The starting design is a 126-residue nanobody that lies against its target, a nuclear transport factor 2 family protein from an unclassified Aureispira, mainly through a long CDR3.

Target sequence: MNTKEFALKWIKSWNSHDLEDILNHYSEDIEITTPMIKLAGGINTGTLKGKTAVAAYWKKALEKIPDLHFELLEITESVHSIALYYKSVMNKKSIEVMFFNKEGKVNKVIAHYTS

Starting nanobody: QVQLVESGGGLVQAGGSLRLSCAASGRTSSLVIMGWFRQAQGKEREFVATILLSVGSTYYTNSVKGRFTISRDDATNTVYLQMNSLKPEDTAIYYCAADDDVFFLLYERERVYDYWGQGTQVTVSS

This is the structural model for those sequences.
Amino acid sequence: MNTKEFALKWIKSWNSHDLEDILNHYSEDIEITTPMIKLAGGINTGTLKGKTAVAAYWKKALEKIPDLHFELLEITESVHSIALYYKSVMNKKSIEVMFFNKEGKVNKVIAHYTS
Amino acid sequence: QVQLVESGGGLVQAGGSLRLSCAASGRTSSLVIMGWFRQAQGKEREFVATILLSVGSTYYTNSVKGRFTISRDDATNTVYLQMNSLKPEDTAIYYCAADDDVFFLLYERERVYDYWGQGTQVTVSS
């Protein structure tokens, strides 16, 4: 897999605000862990499971942030994973660690944000 | 689904302190973020402070850093804004806001918040 090419396509998908194109990077069994969500129960894991749940979450994000725009700052790679360091509107910076399945789709993400 | 009620506003001399409260009721278990905005007469509503309920992180607009502190009481679903060293420029209606989600840490955007309180007046006299 060409990790630089993946990262640039991922950025382009988000900057186009095309939800279907964004979701096409991900597997049906995608799990996304982020401090930006809360799950039921006493311990907040912050994990969305399944493409349907992730799609609903990102649809709402695109509707609420019509000026959303990402700029790639850096990528790093490991065995079956990458970390994307990017900047969003209002100088918000994120690191997303993404894991790939055998088909080259993202099946797990751990999202980190600057404070 | 969620109702927010502010309290604690009033008239205070410059240099003084006030504590605002925002009590959440209804379906509050899904709330991820709660915070405060303010609107001075003739100006747009602006972000003041917020707390990310999932992890407890707090964020402030620059003009209030070091003077205002946001905190929460999970047992009562209440968020507080402790306002110290108040200035006449802090005079505004203060609104509590909350949402079930936050996206890409864009907590300063009014559009992110679906639930809003009625506001409480804070007046700081010189």
């Amino acid at each position: 897999m060409n990790t630089k090419e993946f990262a640039l396509k991922w950025i382009k998908s988000w900057n186009s605000h095309d939800l279907e194109d964004i979701l096409n990077h991900y597997s049906e069994d995608i799990e996304i862990t982020t401090p930006m969500i809360k799950l039921a129960g006493g311990i907040n894991t912050g994990t969305l499971k399944g493409k349907t749940a992730v799609a609903a979450y990102w649809k709402k994000a695109l509707e609420k942030i019509p000026d959303l725009h990402f700029e790639l700052l850096e990528i790093t790679e490991s065995v079956h994973s990458i970390a994307l360091y990017y900047k969003s509107v209002m100088n918000k910076k994120s690191i997303e660690v993404m894991f790939f399945n055998k088909e080259g789709k993202v099946n797990k993400v751990i999202a980190h944000y600057t404070s | 689904q969620v109702q927010l009620v502010e309290s604690g506003g009033g008239l205070v001399q410059a240099g003084g302190s006030l504590r605002l409260s925002c009590a959440a009721s209804g379906r509050t278990s899904s709330l991820v973020i709660m915070g405060w905005f303010r609107q001075a007469q003739g100006k747009e509503r602006e972000f003041v402070a917020t707390i990310l309920l999932s992890v407890g992180s707090t964020y402030y607009t620059n003009s209030v850093k070091g003077r205002f502190t946001i905190s929460r009481d999970d047992a009562t679903n209440t968020v507080y804004l402790q306002m110290n060293s108040l200035k006449p420029e802090d005079t505004a209606i203060y609104y509590c806001a909350a949402d079930d989600d936050v996206f890409f840490l864009l907590y300063e955007r009014e559009r992110v918040y679906d639930y809003w309180g009625q506001g409480t007046q804070v007046t700081v006299s010189s």

Numbering runs sequentially along each chain, without an antibody scheme. The hydrophobic middle of CDR3, Val102 to Leu106, rests on a target surface that includes Trp14, Met36, Tyr57, Ile65, Leu68, Phe70 and Val89. Charged binder residues on either side pair with the target's Lys60, Lys64, Asp67 and Lys92, while CDR1 and CDR2 meet the target loop from Pro35 to Lys38.

All structures and outcomes here are computed, with each effect coming from a comparison of predicted interfaces and none from measurement. Each variant is made from the best design so far, the incumbent, and judged against it.

Mutating leucine 31 to tryptophan together with serine 54 to lysine is predicted to weaken binding. Ser54 hydrogen-bonds to the backbone of target Pro35, whereas the lysine only brushes target Leu39 and Ala40. Leu31 grazes target Lys38, and the tryptophan finds no steady partner. Binder Val32 and Val55 also lose packing on this loop, though neither mutation can be blamed separately.

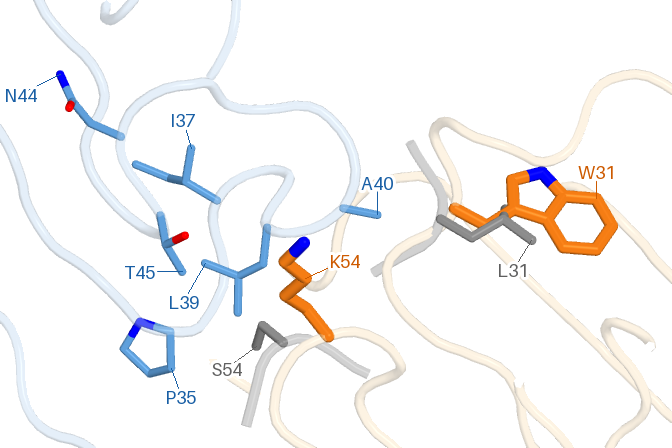
Serine 54 to lysine and leucine 31 to tryptophan, with old side chains gray, new ones orange, and target residues including Pro35, Leu39 and Ala40 blue. Here and below, any dashes link polar atoms that lie close in one sampled model; only those that persist from model to model count as bonds in the text.

With phenylalanine 104 to methionine, computed binding goes down sharply. The phenyl ring sits against target Trp14, Leu68 and Phe70, and without it the nanobody cannot be placed reliably. Methionine is also hydrophobic, which suggests that this site needs the shape and rigidity of the ring.

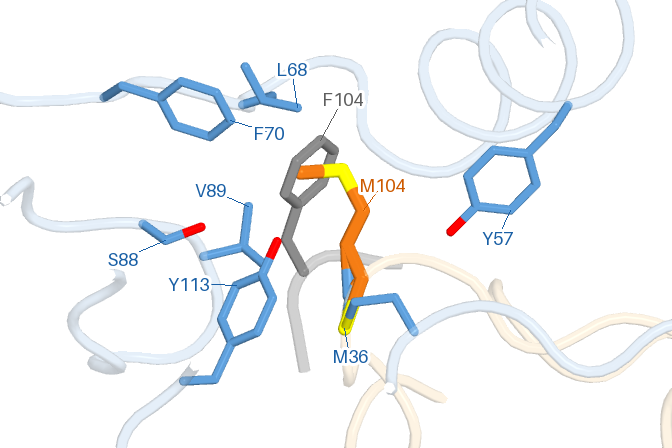
Phenylalanine 104 to methionine, near target Met36, Leu68, Phe70 and Tyr113.

Changing phenylalanine 104 to tyrosine makes the modelled interaction much weaker, and the docking is again uncertain. Only a hydroxyl is added, so aromatic character alone is evidently insufficient. The hydrophobic cluster may have neither room nor a partner for a polar tip.

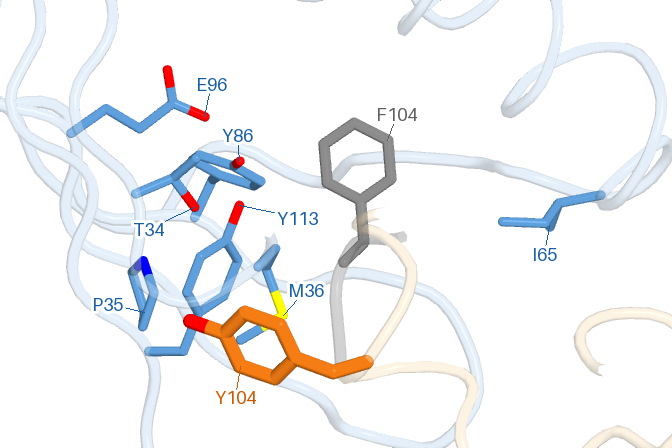
Phenylalanine 104 to tyrosine, overlaid on the incumbent's pose, with target Met36, Tyr86, Glu96 and Tyr113.

Predicted affinity decreases on mutating arginine 109 to asparagine. Both side chains lie against target Met90, but the short, neutral amide gives up the salt bridge to target Asp67, a plausible cause of the loss. Some CDR1 and CDR2 contacts with target Pro35 and Lys38 disappear too.

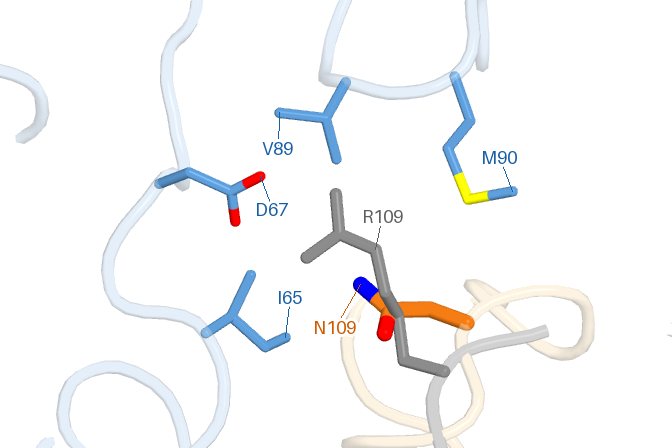
Arginine 109 to asparagine, beside target Asp67 and Met90.

A variant combining aspartate 99 to histidine with aspartate 101 to alanine leaves computed binding about the same. The aspartates form salt bridges to target Lys64 and Lys60 respectively, and their replacements make only glancing contacts. Those bridges seem dispensable, although new contacts, such as binder Leu105 against target Lys92, may compensate. The starting design remains the incumbent.

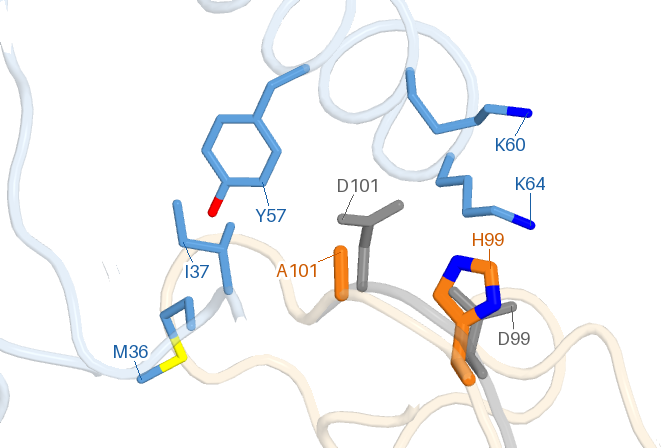
Aspartate 99 to histidine and aspartate 101 to alanine, with target Tyr57, Lys60 and Lys64.

Pairing phenylalanine 103 to leucine with leucine 106 to isoleucine is predicted to weaken binding. Phe103 spreads across target Tyr57, Lys60, Ala61, Lys64 and Ile65, of which the leucine keeps only Ala61. Ile106 holds target Val89 and Lys92 but loses Ile65 and Met90. Packing thins at both positions, so this variant alone cannot apportion the cost.

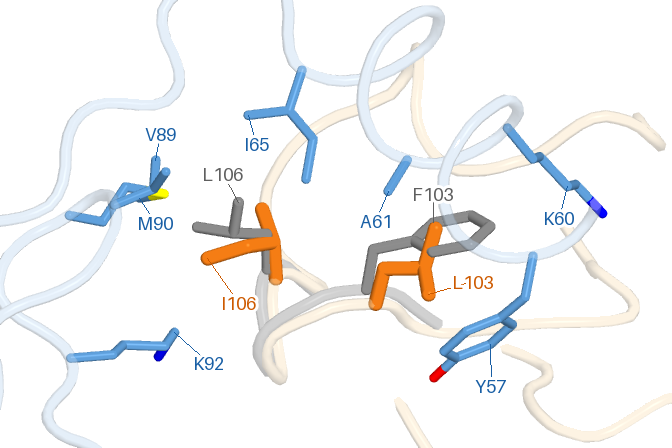
Phenylalanine 103 to leucine and leucine 106 to isoleucine, with target Tyr57, Ala61, Val89 and Lys92.

Leucine 31 to histidine brings a large decrease in predicted affinity, and the complex has no dependable arrangement. Since Leu31 hardly reaches target Lys38, the contacts do not explain this result.

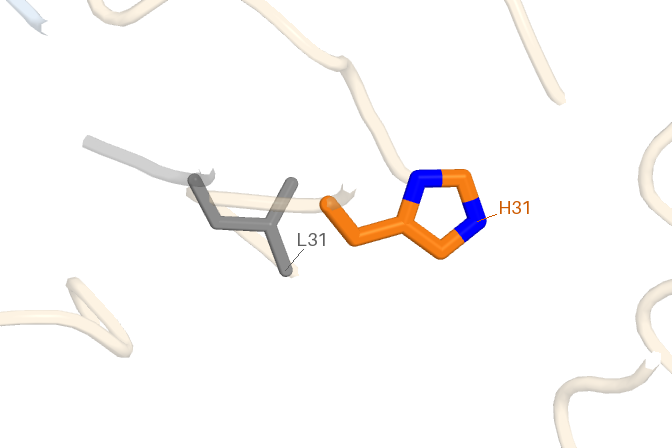
Leucine 31 to histidine, with no target residue near enough to draw.

After mutation of arginine 111 to leucine, the modelled interaction gets far weaker. Arg111 hydrogen-bonds to the backbone of target Glu63, near the end of a helix, and leans on Pro66. The variant's placement is unreliable, but a leucine side chain cannot donate that bond, which may account for the loss.

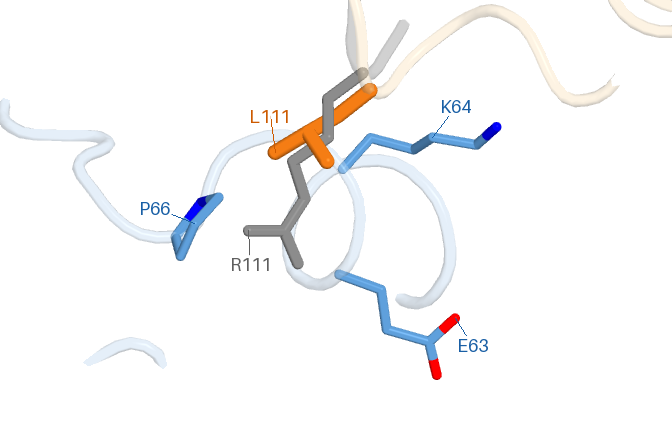
Arginine 111 to leucine, near target Glu63, Lys64 and Pro66.

Taking phenylalanine 104 to leucine sends computed binding steeply down and leaves no trustworthy pose. Leucine is nonpolar but shorter and branched, and probably cannot fill the space against target Trp14, Leu68 and Phe70. Together with the methionine and tyrosine results, this points to a close fit around an unsubstituted phenyl ring.

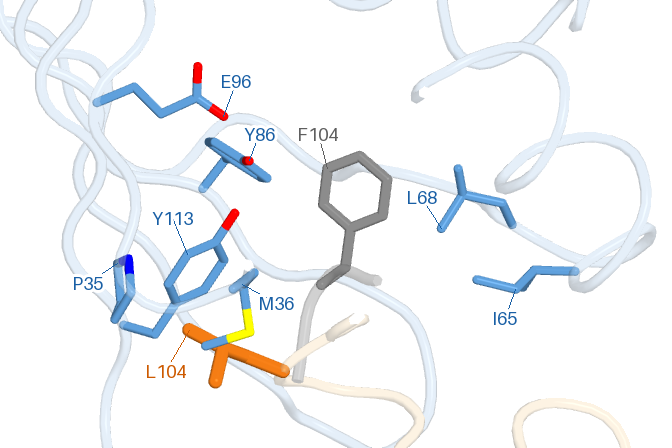
Phenylalanine 104 to leucine, overlaid on the incumbent's pose, with target Met36, Leu68, Tyr86 and Tyr113.

Arginine 111 to tyrosine is predicted to weaken binding greatly, with the nanobody's position left in doubt. Tyrosine offers bulk and a hydrogen-bond donor, yet fares as leucine does. The backbone around target Glu63 may prefer arginine's reach and positive charge, which suit the exposed carbonyls at a helix end.

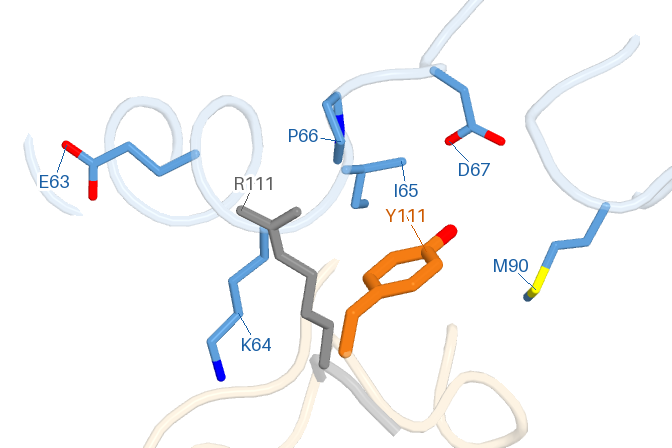
Arginine 111 to tyrosine, with target Glu63, Lys64, Pro66 and Asp67.

For phenylalanine 103 to glutamine, predicted affinity decreases. The model is too uncertain to assign new contacts. The original ring covers target Tyr57, Ala61 and the neighboring lysines, whose long hydrocarbon stems presumably suit it better than they suit a polar amide.

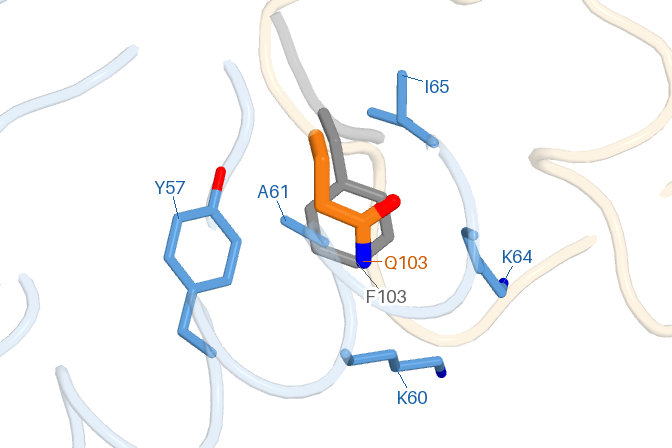
Phenylalanine 103 to glutamine, with target Tyr57, Lys60, Ala61 and Lys64.

The modelled interaction becomes much weaker with tyrosine 107 to lysine. Tyr107 hydrogen-bonds to target Lys92, and the variant does not settle into a credible complex. A likely reason is that the mutation replaces that partner with a second positive charge.

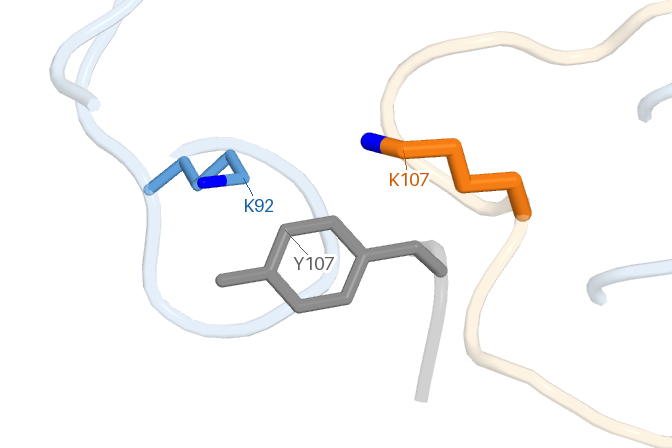
Tyrosine 107 to lysine, beside target Lys92.

Mutating phenylalanine 103 to asparagine lowers computed binding by a wide margin, and no reliable docking emerges. Asparagine is polar like glutamine and shorter still, so it probably covers even less of the target surface between Tyr57 and Ile65.

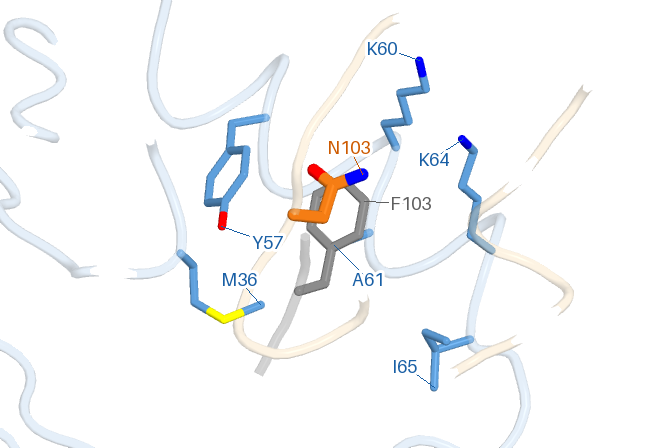
Phenylalanine 103 to asparagine, with target Tyr57, Ala61, Lys64 and Ile65.

Glutamate 108 to arginine causes a steep fall in predicted affinity. Glu108 rests on target Met90 and forms a salt bridge with Lys92, while the variant's contacts cannot be read with confidence. Reversing the charge would turn attraction into repulsion, consistent with the result for lysine at binder position 107.

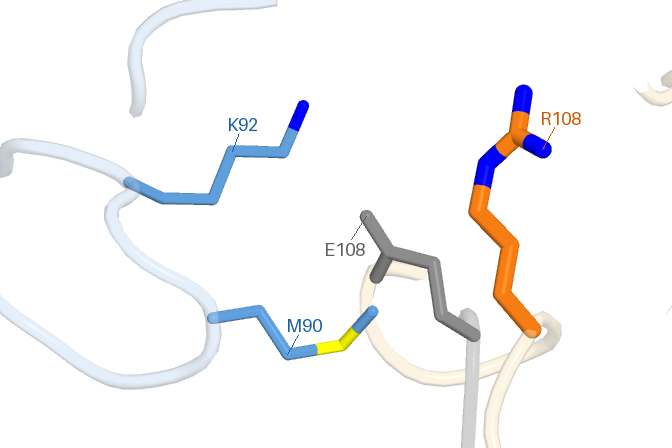
Glutamate 108 to arginine, near target Met90 and Lys92.

Combining valine 32 to alanine with leucine 105 to glycine is predicted to strengthen binding, and this variant becomes the incumbent. Ala32 keeps valine's contact with target Ile37 but lets go of Lys38. Leu105 lies against target Met36 and Tyr113 and makes a backbone hydrogen bond to Lys92, whereas glycine only skims them. Binder Leu52 gains packing on target Met36. The contacts give little explanation for the gain: smaller residues may relieve crowding, or glycine may let CDR3 bend more comfortably, but neither mutation is tested alone.

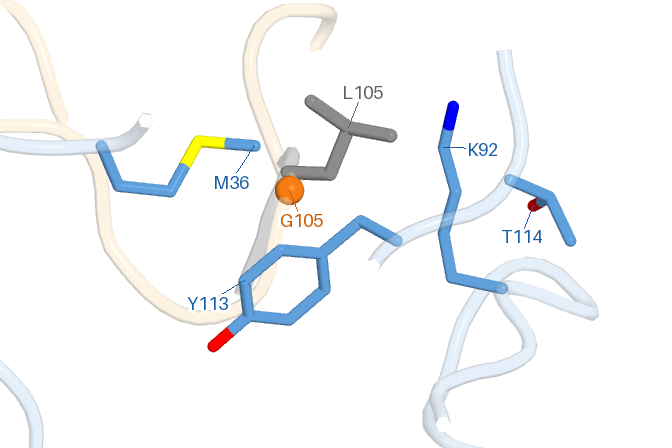
Leucine 105 to glycine, with target Met36, Lys92, Tyr113 and Thr114.

On this new background, phenylalanine 103 to leucine makes computed binding go down, and it is not kept. Leucine reaches the same target residues as the ring, perhaps with less surface against each. The backbone hydrogen bond from binder Val102 to target Tyr57 is lost, as in the earlier variant containing Leu103, and binder Arg111 releases target Lys64. New salt bridges from binder Asp99 and Asp114 to target Lys60 do not make up the difference.

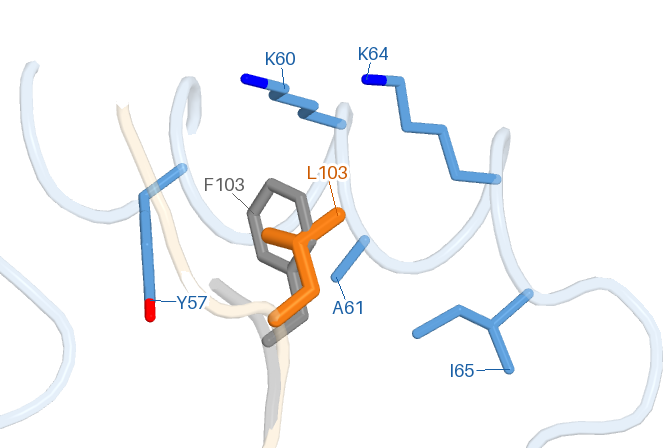
Phenylalanine 103 to leucine, with target Tyr57, Lys60, Ala61, Lys64 and Ile65.

With valine 112 to isoleucine, predicted affinity increases, and the mutation is carried forward. The backbone hydrogen bond to target Lys64 survives, and the longer side chain now reaches target Ile65. That added hydrophobic contact is the likely benefit, even though binder Leu52 slips off target Met36.

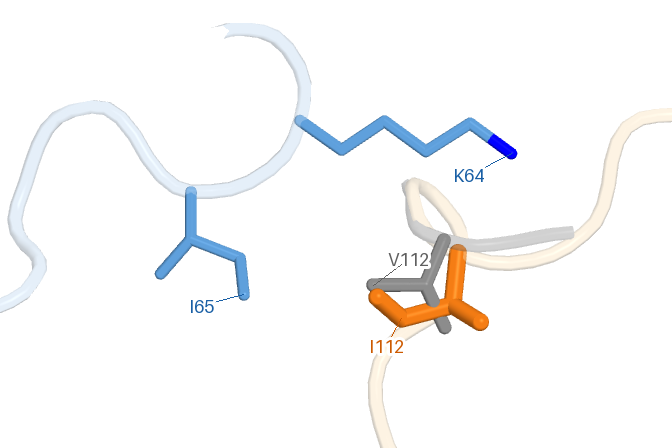
Valine 112 to isoleucine, beside target Lys64 and Ile65.

Changing leucine 106 to isoleucine makes the modelled interaction stronger, giving a new incumbent. Isoleucine retains target Ile65 and Val89 but loses Met90 and Lys92, and binder Phe103 loses target Ile65. These losses do not explain the gain, though the β-branched shape may fit better. The earlier setback with this mutation may have come from the accompanying Leu103, but the background has also changed.

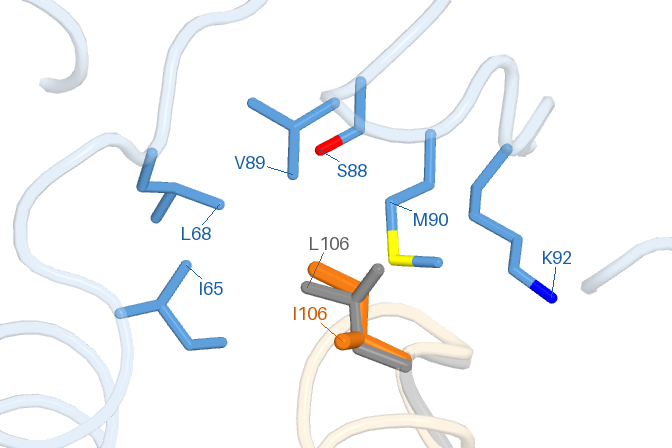
Leucine 106 to isoleucine, with target Ile65, Val89, Met90 and Lys92.

This is the best design overall, carrying valine 32 to alanine, leucine 105 to glycine, leucine 106 to isoleucine and valine 112 to isoleucine. Its interface is modelled with confidence, and its predicted binding is far stronger than that of the starting nanobody.

Final nanobody: QVQLVESGGGLVQAGGSLRLSCAASGRTSSLAIMGWFRQAQGKEREFVATILLSVGSTYYTNSVKGRFTISRDDATNTVYLQMNSLKPEDTAIYYCAADDDVFFGIYERERIYDYWGQGTQVTVSS

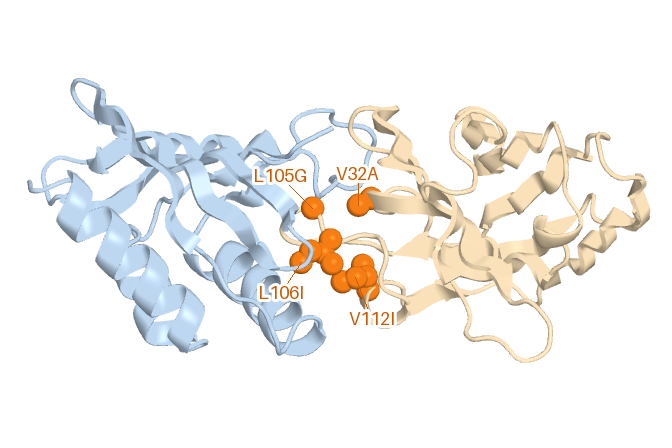
The whole final complex, with the target pale blue, the binder pale orange, and side chains that differ from the start as orange spheres.

Against this target, the predictions favor a CDR3 built around a pair of phenylalanines. Binder Phe104 meets target Trp14, Leu68, Phe70 and, in the final model, Tyr113; methionine, leucine and tyrosine are all very poor substitutes. Binder Phe103 covers the target helix from Tyr57 to Lys64, where a broad ring does better than leucine or an amide. Beside these, isoleucine is preferred to leucine at binder position 106 and to valine at 112, both touching target Ile65. Alanine at 32 and glycine at 105 are favored as a pair, so more bulk and more contacts need not improve predicted binding.

Around this core, the models favor specific polar partners: binder Tyr107 and Glu108 for target Lys92, binder Arg109 for target Asp67, and binder Arg111 for the backbone of target Glu63. The binder's aspartates at 99 and 101 appear more negotiable. The changes to avoid, on these predictions, are replacing either phenylalanine, putting positive charge at 107 or 108, and removing the arginine at 109 or 111. Binder Leu31 is also best retained despite its slight contact, as is Ser54, although the evidence there comes only from a combined mutation.